Scientist: A phenylalanine sits almost at the tip of our target, a leucine-rich repeat-containing N-terminal plant-type domain-containing protein from Pentapetalae. The target reads: MFQFDISKVKVSKTVNLLDLNHNGITGSIPVQWTQLSLQSFNASYNRLCGPIPKGGDLQRFDAYAYLHNKCLCGAPLQRCK

The starting minibinder, 78 residues long, reads: MLEPLRRLARSGRIRPVNIDGREYYAYEFRRGNNRAYILVSADGSQLRIIPVPIDEKDAEEFGREFQRELQEFLREFQ

Predicted complex (target, then binder):
């Protein structure tokens, strides 16, 4: 299994396109990413889990940006249980 | 933010590439037969991690090393 855990990775605030699709990335989406001004985001086809952080632009992306992960929840996906 | 990219290019750690008329810097992290690529656009606004198959037997160690390298790489842009 790919052991690349994204949960603690910070991204520069100058970034407005973040494309991580098809990488087998694990962990949760960092809350720090709510501080970014993203125009494009794709985390589909990974092994991410946990709530999509509230705030910033993350919950406003299409569900296709999050599809095919392990256990993501929260808008635009189903509510977290 | 341009100065960290120029520093890395001078050190030989990244290479300029042109994709569909846009210039990117491509960083390659390699261990044995395993590789991982990070693409950053020349203006620093786009970050991509490029999917590359890795040997399953090495996935755990390679992933840990790549995570550390990625964090160090991204710290240069903070």
């Amino acid at each position: 299994m790919f052991q690349f855990d994204i949960s603690k990775v910070k991204v520069s605030k100058t970034v407005n396109l973040l494309d991580l699709n098809h990488n087998g990335i694990t962990g949760s989406i960092p809350v720090q990413w709510t501080q970014l001004s993203l125009q494009s985001f794709n985390a589909s086809y990974n092994r991410l889990c946990g709530p999509i952080p509230k705030g910033g632009d993350l919950q406003r992306f299409d569900a296709y940006a999050y599809l095919h992960n392990k256990c993501l929840c929260g808008a635009p996906l189903q509510r977290c249980k | 933010m341009l100065e960290p990219l120029r520093r890395l290019a001078r050190s030989g750690r990244i290479r300029p590439v042109n994709i569909d008329g846009r210039e990117y810097y491509a960083y390659e992290f390699r261990r044995g037969n395993n590789r991982a690529y990070i693409l950053v656009s020349a203006d620093g606004s786009q970050l991509r991690i490029i999917p590359v198959p890795i040997d399953e037997k090495d996935a755990e160690e390679f992933g840990r090393e790549f995570q550390r390298e990625l964090q160090e790489f991204l710290r240069e842009f903070q």

How do they meet?

Colleague: The binder's fourth strand pairs with target Leu17 to Asp19, and its second helix lies against that phenylalanine, Phe2, and nearby Phe4. Every structure and change in binding here is computed, with no measurement to confirm it.

Scientist: Every mutation is in the binder, and the best design so far is the baseline. Is predicted binding worse or better with valine in place of Ile19, which has no steady target contact, and isoleucine in place of Pro51, which touches target His22?

Colleague: Better, in the prediction, so this becomes the baseline. Ile51 packs against target Phe2, Phe4 and Asn23, and its backbone hydrogen-bonds to Asn23. Val19 stays out of contact. Isoleucine offers a branched hydrophobic side chain and the backbone NH that proline lacks, a likely explanation, though neither mutation appears alone.

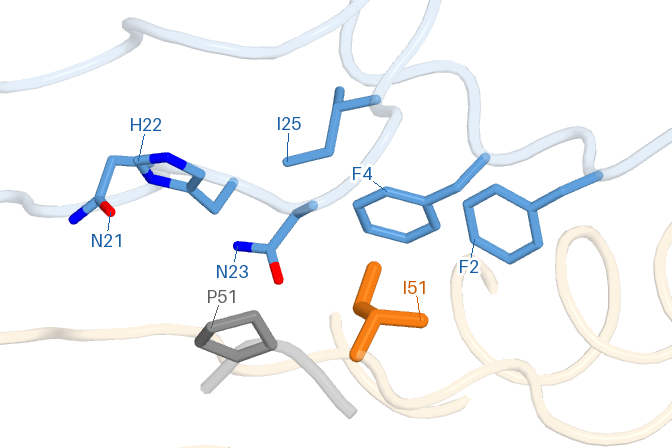
Isoleucine in place of Pro51 near target Phe2, Phe4, His22 and Asn23, with the old side chain gray, the new orange and target residues blue. Throughout, dashed lines are the polar contacts of just the one model drawn; the description keeps to bonds found in a majority of the models.

Scientist: What follows from proline in place of Ile51, alanine in place of Gly63 and arginine in place of Gln67? Gly63 grazes target Phe2 to Phe4, while Gln67 contacts Phe4 and hydrogen-bonds to Asp5's backbone.

Colleague: Predicted binding weakens. Ala63 meets target Phe2 and Gln3, but Pro51 retreats to His22 and Arg67 lacks the Asp5 hydrogen bond. Those losses probably outweigh the gain.

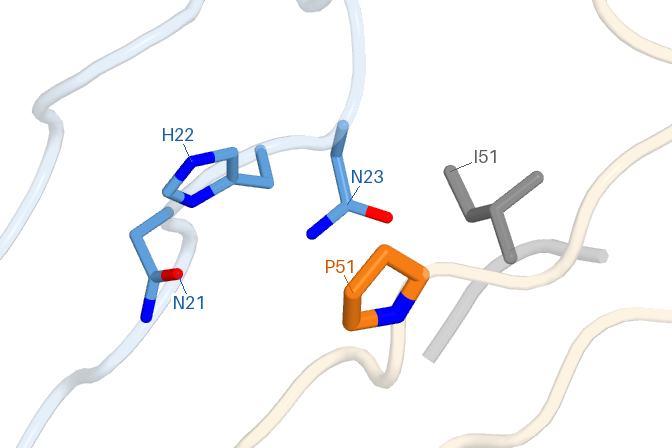
Proline in place of Ile51 near target His22 and Asn23, with the old binder laid onto the new pose.

Scientist: Binder Arg48 forms a salt bridge with target Asp19, Gln71 touches Val9, and Phe77's backbone bonds to Ser12. Is it favourable to put histidine in place of Arg48, asparagine in place of Gln71 and glutamine in place of Phe77?

Colleague: No, it is predicted to be very unfavourable, and no reliable bound arrangement emerges. Histidine, shorter and mostly uncharged, may fail to sustain the salt bridge, but any of the three could contribute.

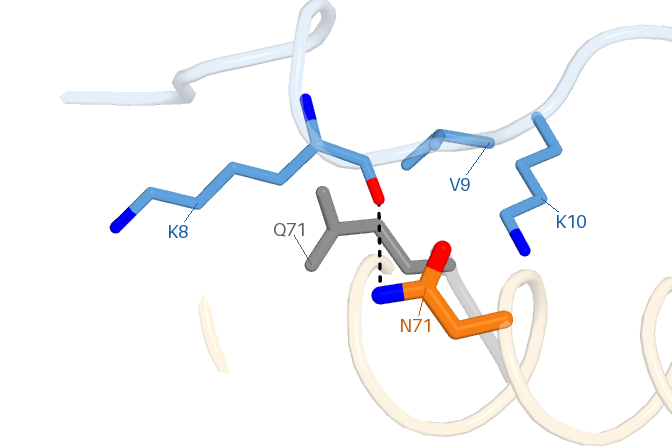
Asparagine in place of Gln71 near target Lys8, Val9 and Lys10.

Scientist: Is weaker binding predicted with tryptophan in place of Gln46, which rests on target Leu17, serine in place of Ile51 on the phenylalanines, and valine in place of the barely engaged Gly63?

Colleague: Yes, much weaker binding is predicted. Trp46 keeps target Leu17 and Val63 reaches Phe2 to Phe4. Ser51 hydrogen-bonds to Asn23 but leaves both phenylalanines, suggesting that a polar contact cannot replace hydrophobic packing here.

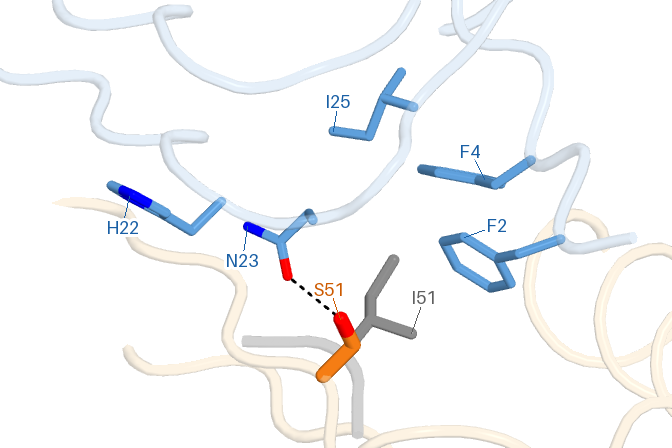
Serine in place of Ile51 near target Phe2, Phe4 and Asn23.

Scientist: Binder Leu47 nestles against target Val11, Val15 and Leu18, Glu60 touches Gln3, and Gln67 bonds to Asp5. Is computed binding worse or better with phenylalanine in place of Leu47, aspartate in place of Glu60 and tryptophan in place of Gln67?

Colleague: Far worse, as modelled. Phe47 keeps the strand pairing but loses both valines, perhaps because its ring fits poorly. Asp60 still touches target Gln3, and Trp67 spreads over more of the target without the Asp5 hydrogen bond.

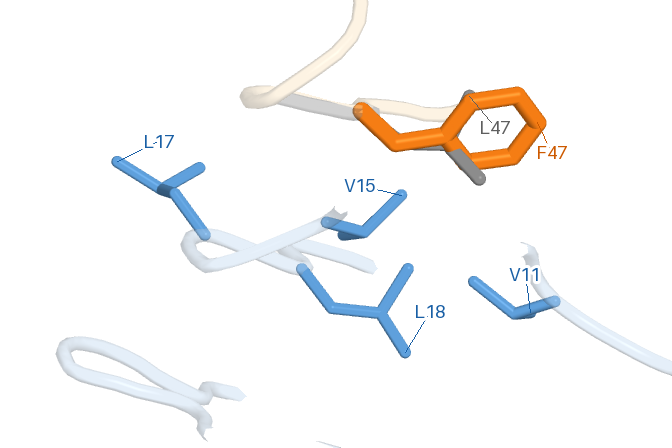
Phenylalanine in place of Leu47 near target Val11, Val15 and Leu18.

Scientist: What comes of threonine in place of Ser45, glycine in place of Ile51 and leucine in place of Pro53? Ser45 pairs with the backbone of target Asn16 and Leu17, Ile51 covers the phenylalanines, and Pro53 skims Phe2.

Colleague: Computed binding becomes weaker. Thr45 preserves the pairing and Leu53 reaches target Met1 and Phe2. Gly51 keeps only its backbone bond to Asn23, which again suggests that the side chain matters there.

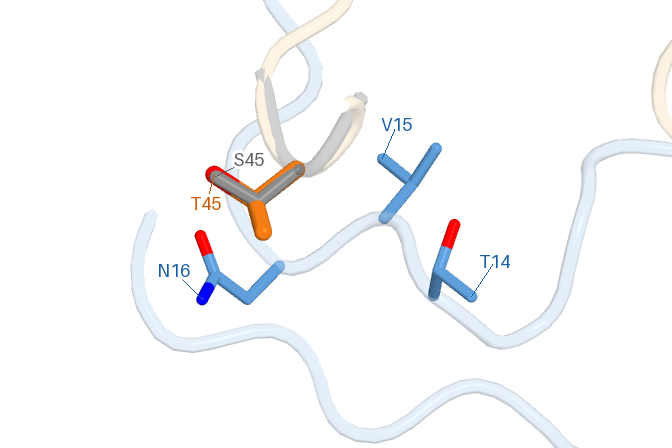
Threonine in place of Ser45 near target Thr14, Val15 and Asn16.

Scientist: Is glutamate in place of Arg48, the partner of target Asp19, favourable alongside tyrosine in place of Phe62, which touches target Phe2?

Colleague: No, the prediction is strongly unfavourable, with no trustworthy complex. Glutamate would set a negative charge beside target Asp19, so repulsion is plausible.

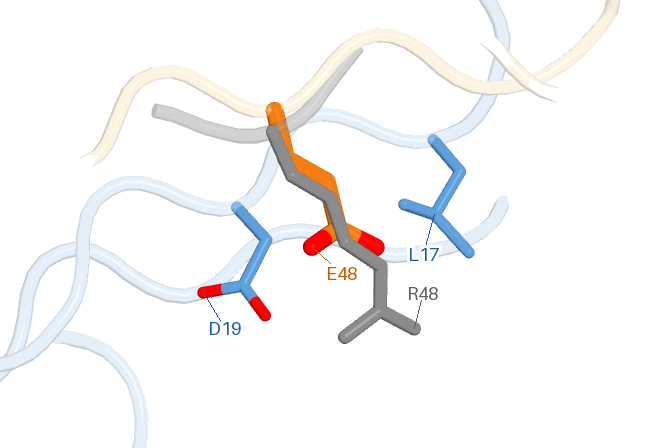
Glutamate in place of Arg48 near target Leu17 and Asp19, with the variant laid onto the earlier pose.

Scientist: Is weaker binding expected with threonine in place of Ser45 at the strand pairing, tyrosine in place of Ala59, which touches target Phe2, and histidine in place of Gly63, which grazes it?

Colleague: Yes, far weaker binding is expected. Thr45 pairs as before, but Tyr59 leaves target Phe2. His63 meets both phenylalanines while Ile51 loses them, so the added bulk may displace the existing packing.

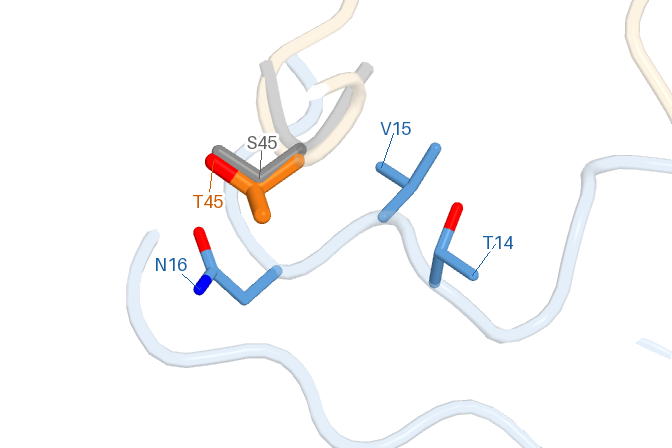
Threonine in place of Ser45 beside target Thr14 to Asn16.

Scientist: Is modelled binding worse or better with phenylalanine in place of Glu60, on target Gln3, and glycine in place of Leu70, on target Phe4 and Val9?

Colleague: Worse, by prediction. Phe60 only brushes target Met1 and Gln3, and Gly70 has no lasting contact. Glycine probably removes useful hydrophobic cover and may loosen the helix.

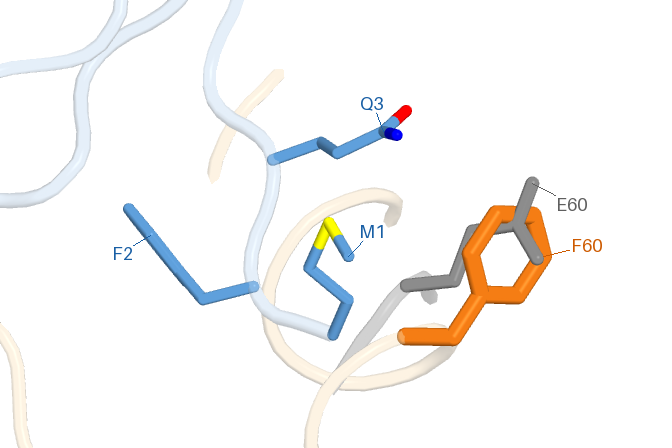
Phenylalanine in place of Glu60 near target Met1, Phe2 and Gln3.

Scientist: What is the consequence of methionine in place of Leu47, among the target's valines and Leu18, and arginine in place of Ala59, on target Phe2?

Colleague: Modelled binding weakens. Arg59 retains target Phe2, while Met47 keeps Val15 and Leu18 but loses Val11. Leucine's branched shape may fill that hollow better.

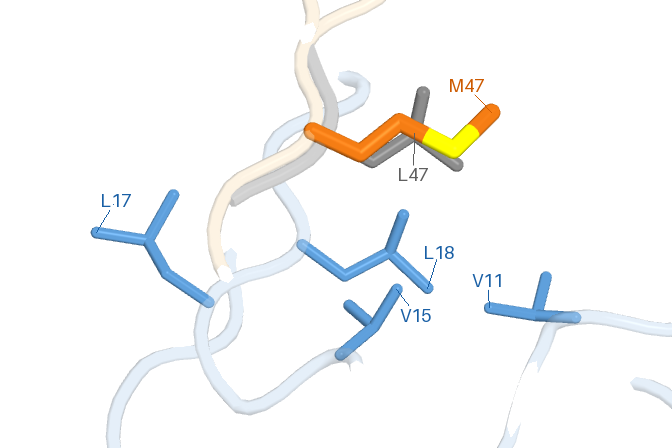
Methionine in place of Leu47 near target Val11, Val15 and Leu18.

Scientist: Is it favourable to have valine in place of Ser45, paired with target Asn16 and Leu17, and tyrosine in place of Phe62, on target Phe2?

Colleague: No, it is predicted to be unfavourable. Both keep their contacts and Val45 adds packing against target Asn16, so the contacts leave this unexplained. Since Tyr62 permits a bound arrangement here, the earlier collapse more likely involves Glu48.

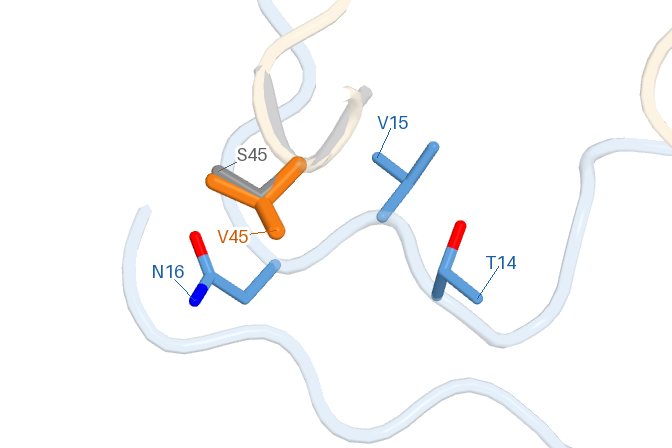
Valine in place of Ser45 near target Thr14, Val15 and Asn16.

Scientist: Is weaker binding predicted with glutamine in place of Leu47, in the target's hydrophobic hollow, and lysine in place of Arg48, opposite target Asp19?

Colleague: Yes, far weaker binding is predicted, with no dependable pose. Glutamine brings a polar group to a greasy site, and lysine keeps the charge without arginine's forked hydrogen bonding. Either could be responsible.

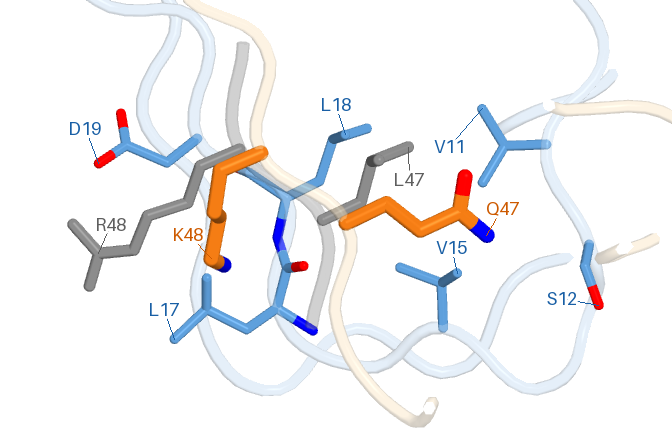
Glutamine in place of Leu47 and lysine in place of Arg48 near target Val11, Val15, Leu18 and Asp19, with the variant laid onto the earlier pose.

Scientist: Is predicted binding worse or better with glutamine in place of Glu60, which touches target Gln3, and glutamine in place of Gly63, which barely does?

Colleague: Much worse, as computed. Gln63 hydrogen-bonds to target Gln3, but Gln60 disengages and binder Arg64 loses its backbone bond to Gln3. Every variant with a side chain at 63 fares worse, hinting that glycine allows a close approach, though other mutations always accompany it.

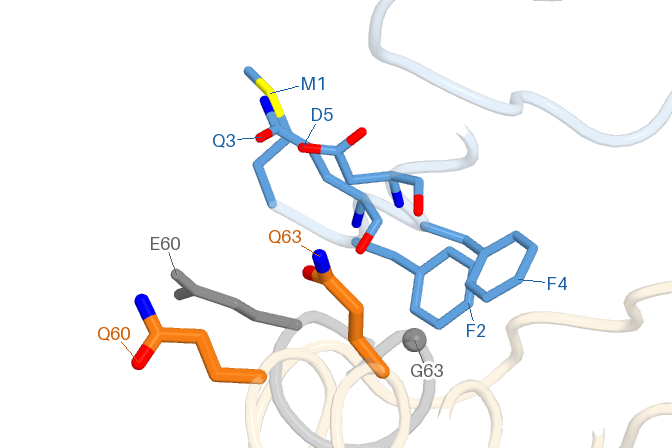
Glutamine in place of both Gly63 and Glu60 near target Phe2, Gln3 and Phe4.

Scientist: What follows from arginine in place of Gln46, on target Leu17, and isoleucine in place of Gln71, on target Val9?

Colleague: Predicted binding becomes stronger, and both mutations join the baseline. Arg46 still lies on target Leu17, while Ile71 only skims Lys8 and Val9. The contacts don't account for the gain.

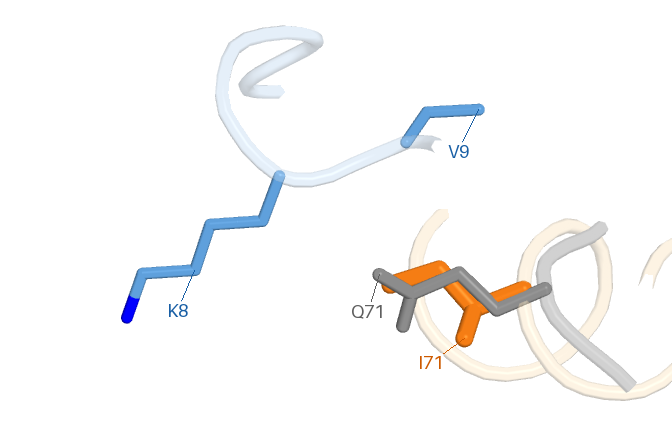
Isoleucine in place of Gln71 near target Lys8 and Val9.

Scientist: Is it favourable to combine isoleucine in place of Val40, threonine in place of Ser45 and isoleucine in place of Pro53? Only Ser45 steadily contacts the target, through backbone pairing.

Colleague: Yes, the prediction is favourable, and all three enter the baseline. Ile40 stays out of contact and Thr45 keeps the pairing. Ile53 reaches target Phe2, and Ile71 now settles against Val9. Added hydrophobic packing may help, but no single mutation can take the credit.

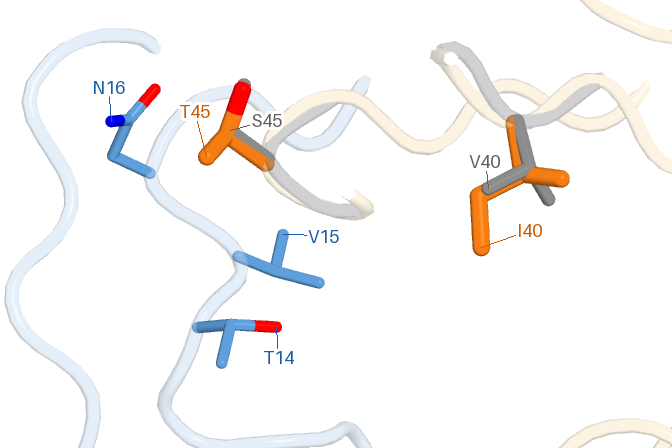
Threonine in place of Ser45, with isoleucine in place of Val40, near target Thr14 to Asn16.

Scientist: Is weaker binding expected with glutamate in place of Leu74, which brushes target Val9 and Lys10, and glutamine in place of Phe77, bonded to target Ser12?

Colleague: Yes, much weaker binding is expected. Glu74 meets target Lys10, but Gln77 loses the Ser12 bond and Ile71 leaves Val9. The two hydrophobic residues may help seat this end of the helix.

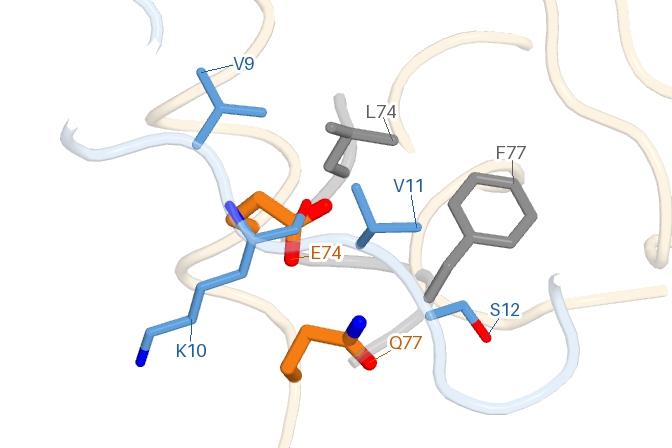
Glutamate in place of Leu74 and glutamine in place of Phe77 near target Val9 to Ser12, with the old binder laid onto the new pose.

Scientist: Is modelled binding worse or better with threonine in place of Ile53, on target Phe2, and aspartate in place of Glu60, on target Gln3?

Colleague: Neither. It is predicted to be about the same, so the baseline stays. Asp60 keeps target Gln3 and Thr53 lets go of Phe2, suggesting that the latter contact is dispensable.

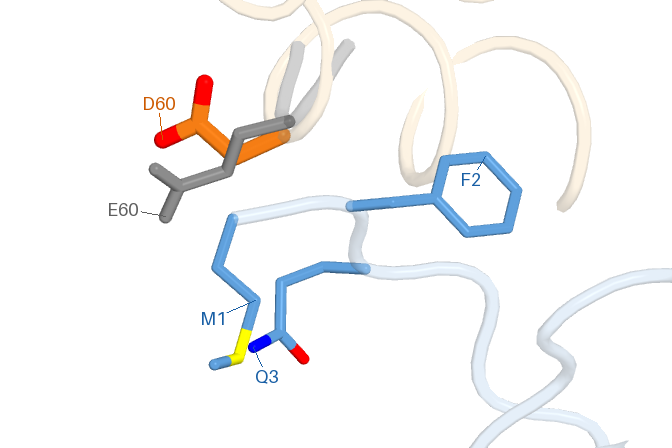
Aspartate in place of Glu60 near target Met1, Phe2 and Gln3.

Scientist: What comes of proline in place of Ala42, which has no steady contact, and valine in place of Ile50, which grazes target Asn23?

Colleague: Computed binding is essentially unchanged, and neither is kept. Their contacts stay as they were, probably because both are peripheral to the interface.

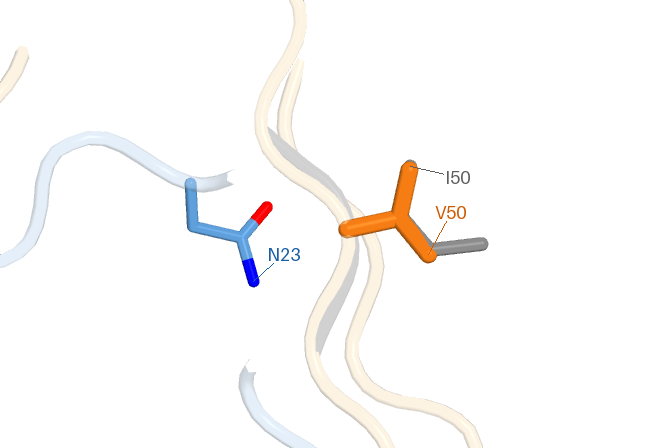
Valine in place of Ile50 near target Asn23.

Scientist: Which design is best overall?

Colleague: The one carrying Val19, Ile40, Thr45, Arg46, Ile51, Ile53 and Ile71. It is predicted to bind far better than the start, with a confidently modelled interface: MLEPLRRLARSGRIRPVNVDGREYYAYEFRRGNNRAYILISADGTRLRIIIVIIDEKDAEEFGREFQRELIEFLREFQ

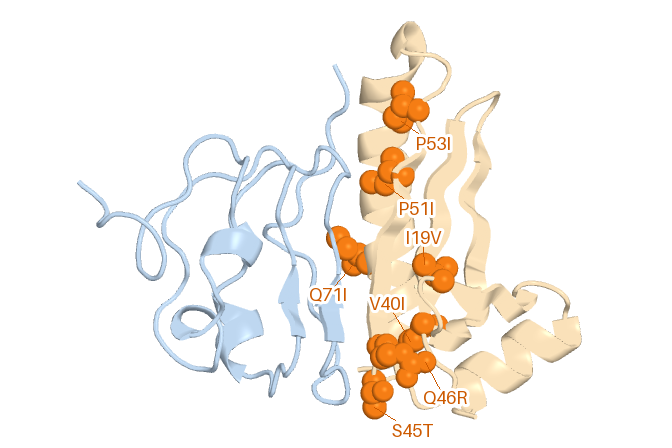
The whole final complex, with the target pale blue, the binder pale orange and side chains that differ from the start as orange spheres.

Scientist: So what does this target want from a binder?

Colleague: The predictions favour backbone pairing with target Asn16 to Asp19, with binder Leu47 against Val11, Val15 and Leu18, and Arg48 opposite Asp19. They favour hydrophobic cover for target Phe2 and Phe4, notably from binder Ile51, with Leu70 spanning Phe4 and Val9. Along the binder's helix, they favour small residues at 59 and 63, Gln67 bonding to target Asp5, and hydrophobic residues at 74 and 77.

With the caution that these mutations all come in groups, the predictions argue against reshaping Leu47, replacing Arg48, putting proline, serine or glycine at 51, and crowding the target's phenylalanines with bulk at 59 or 63.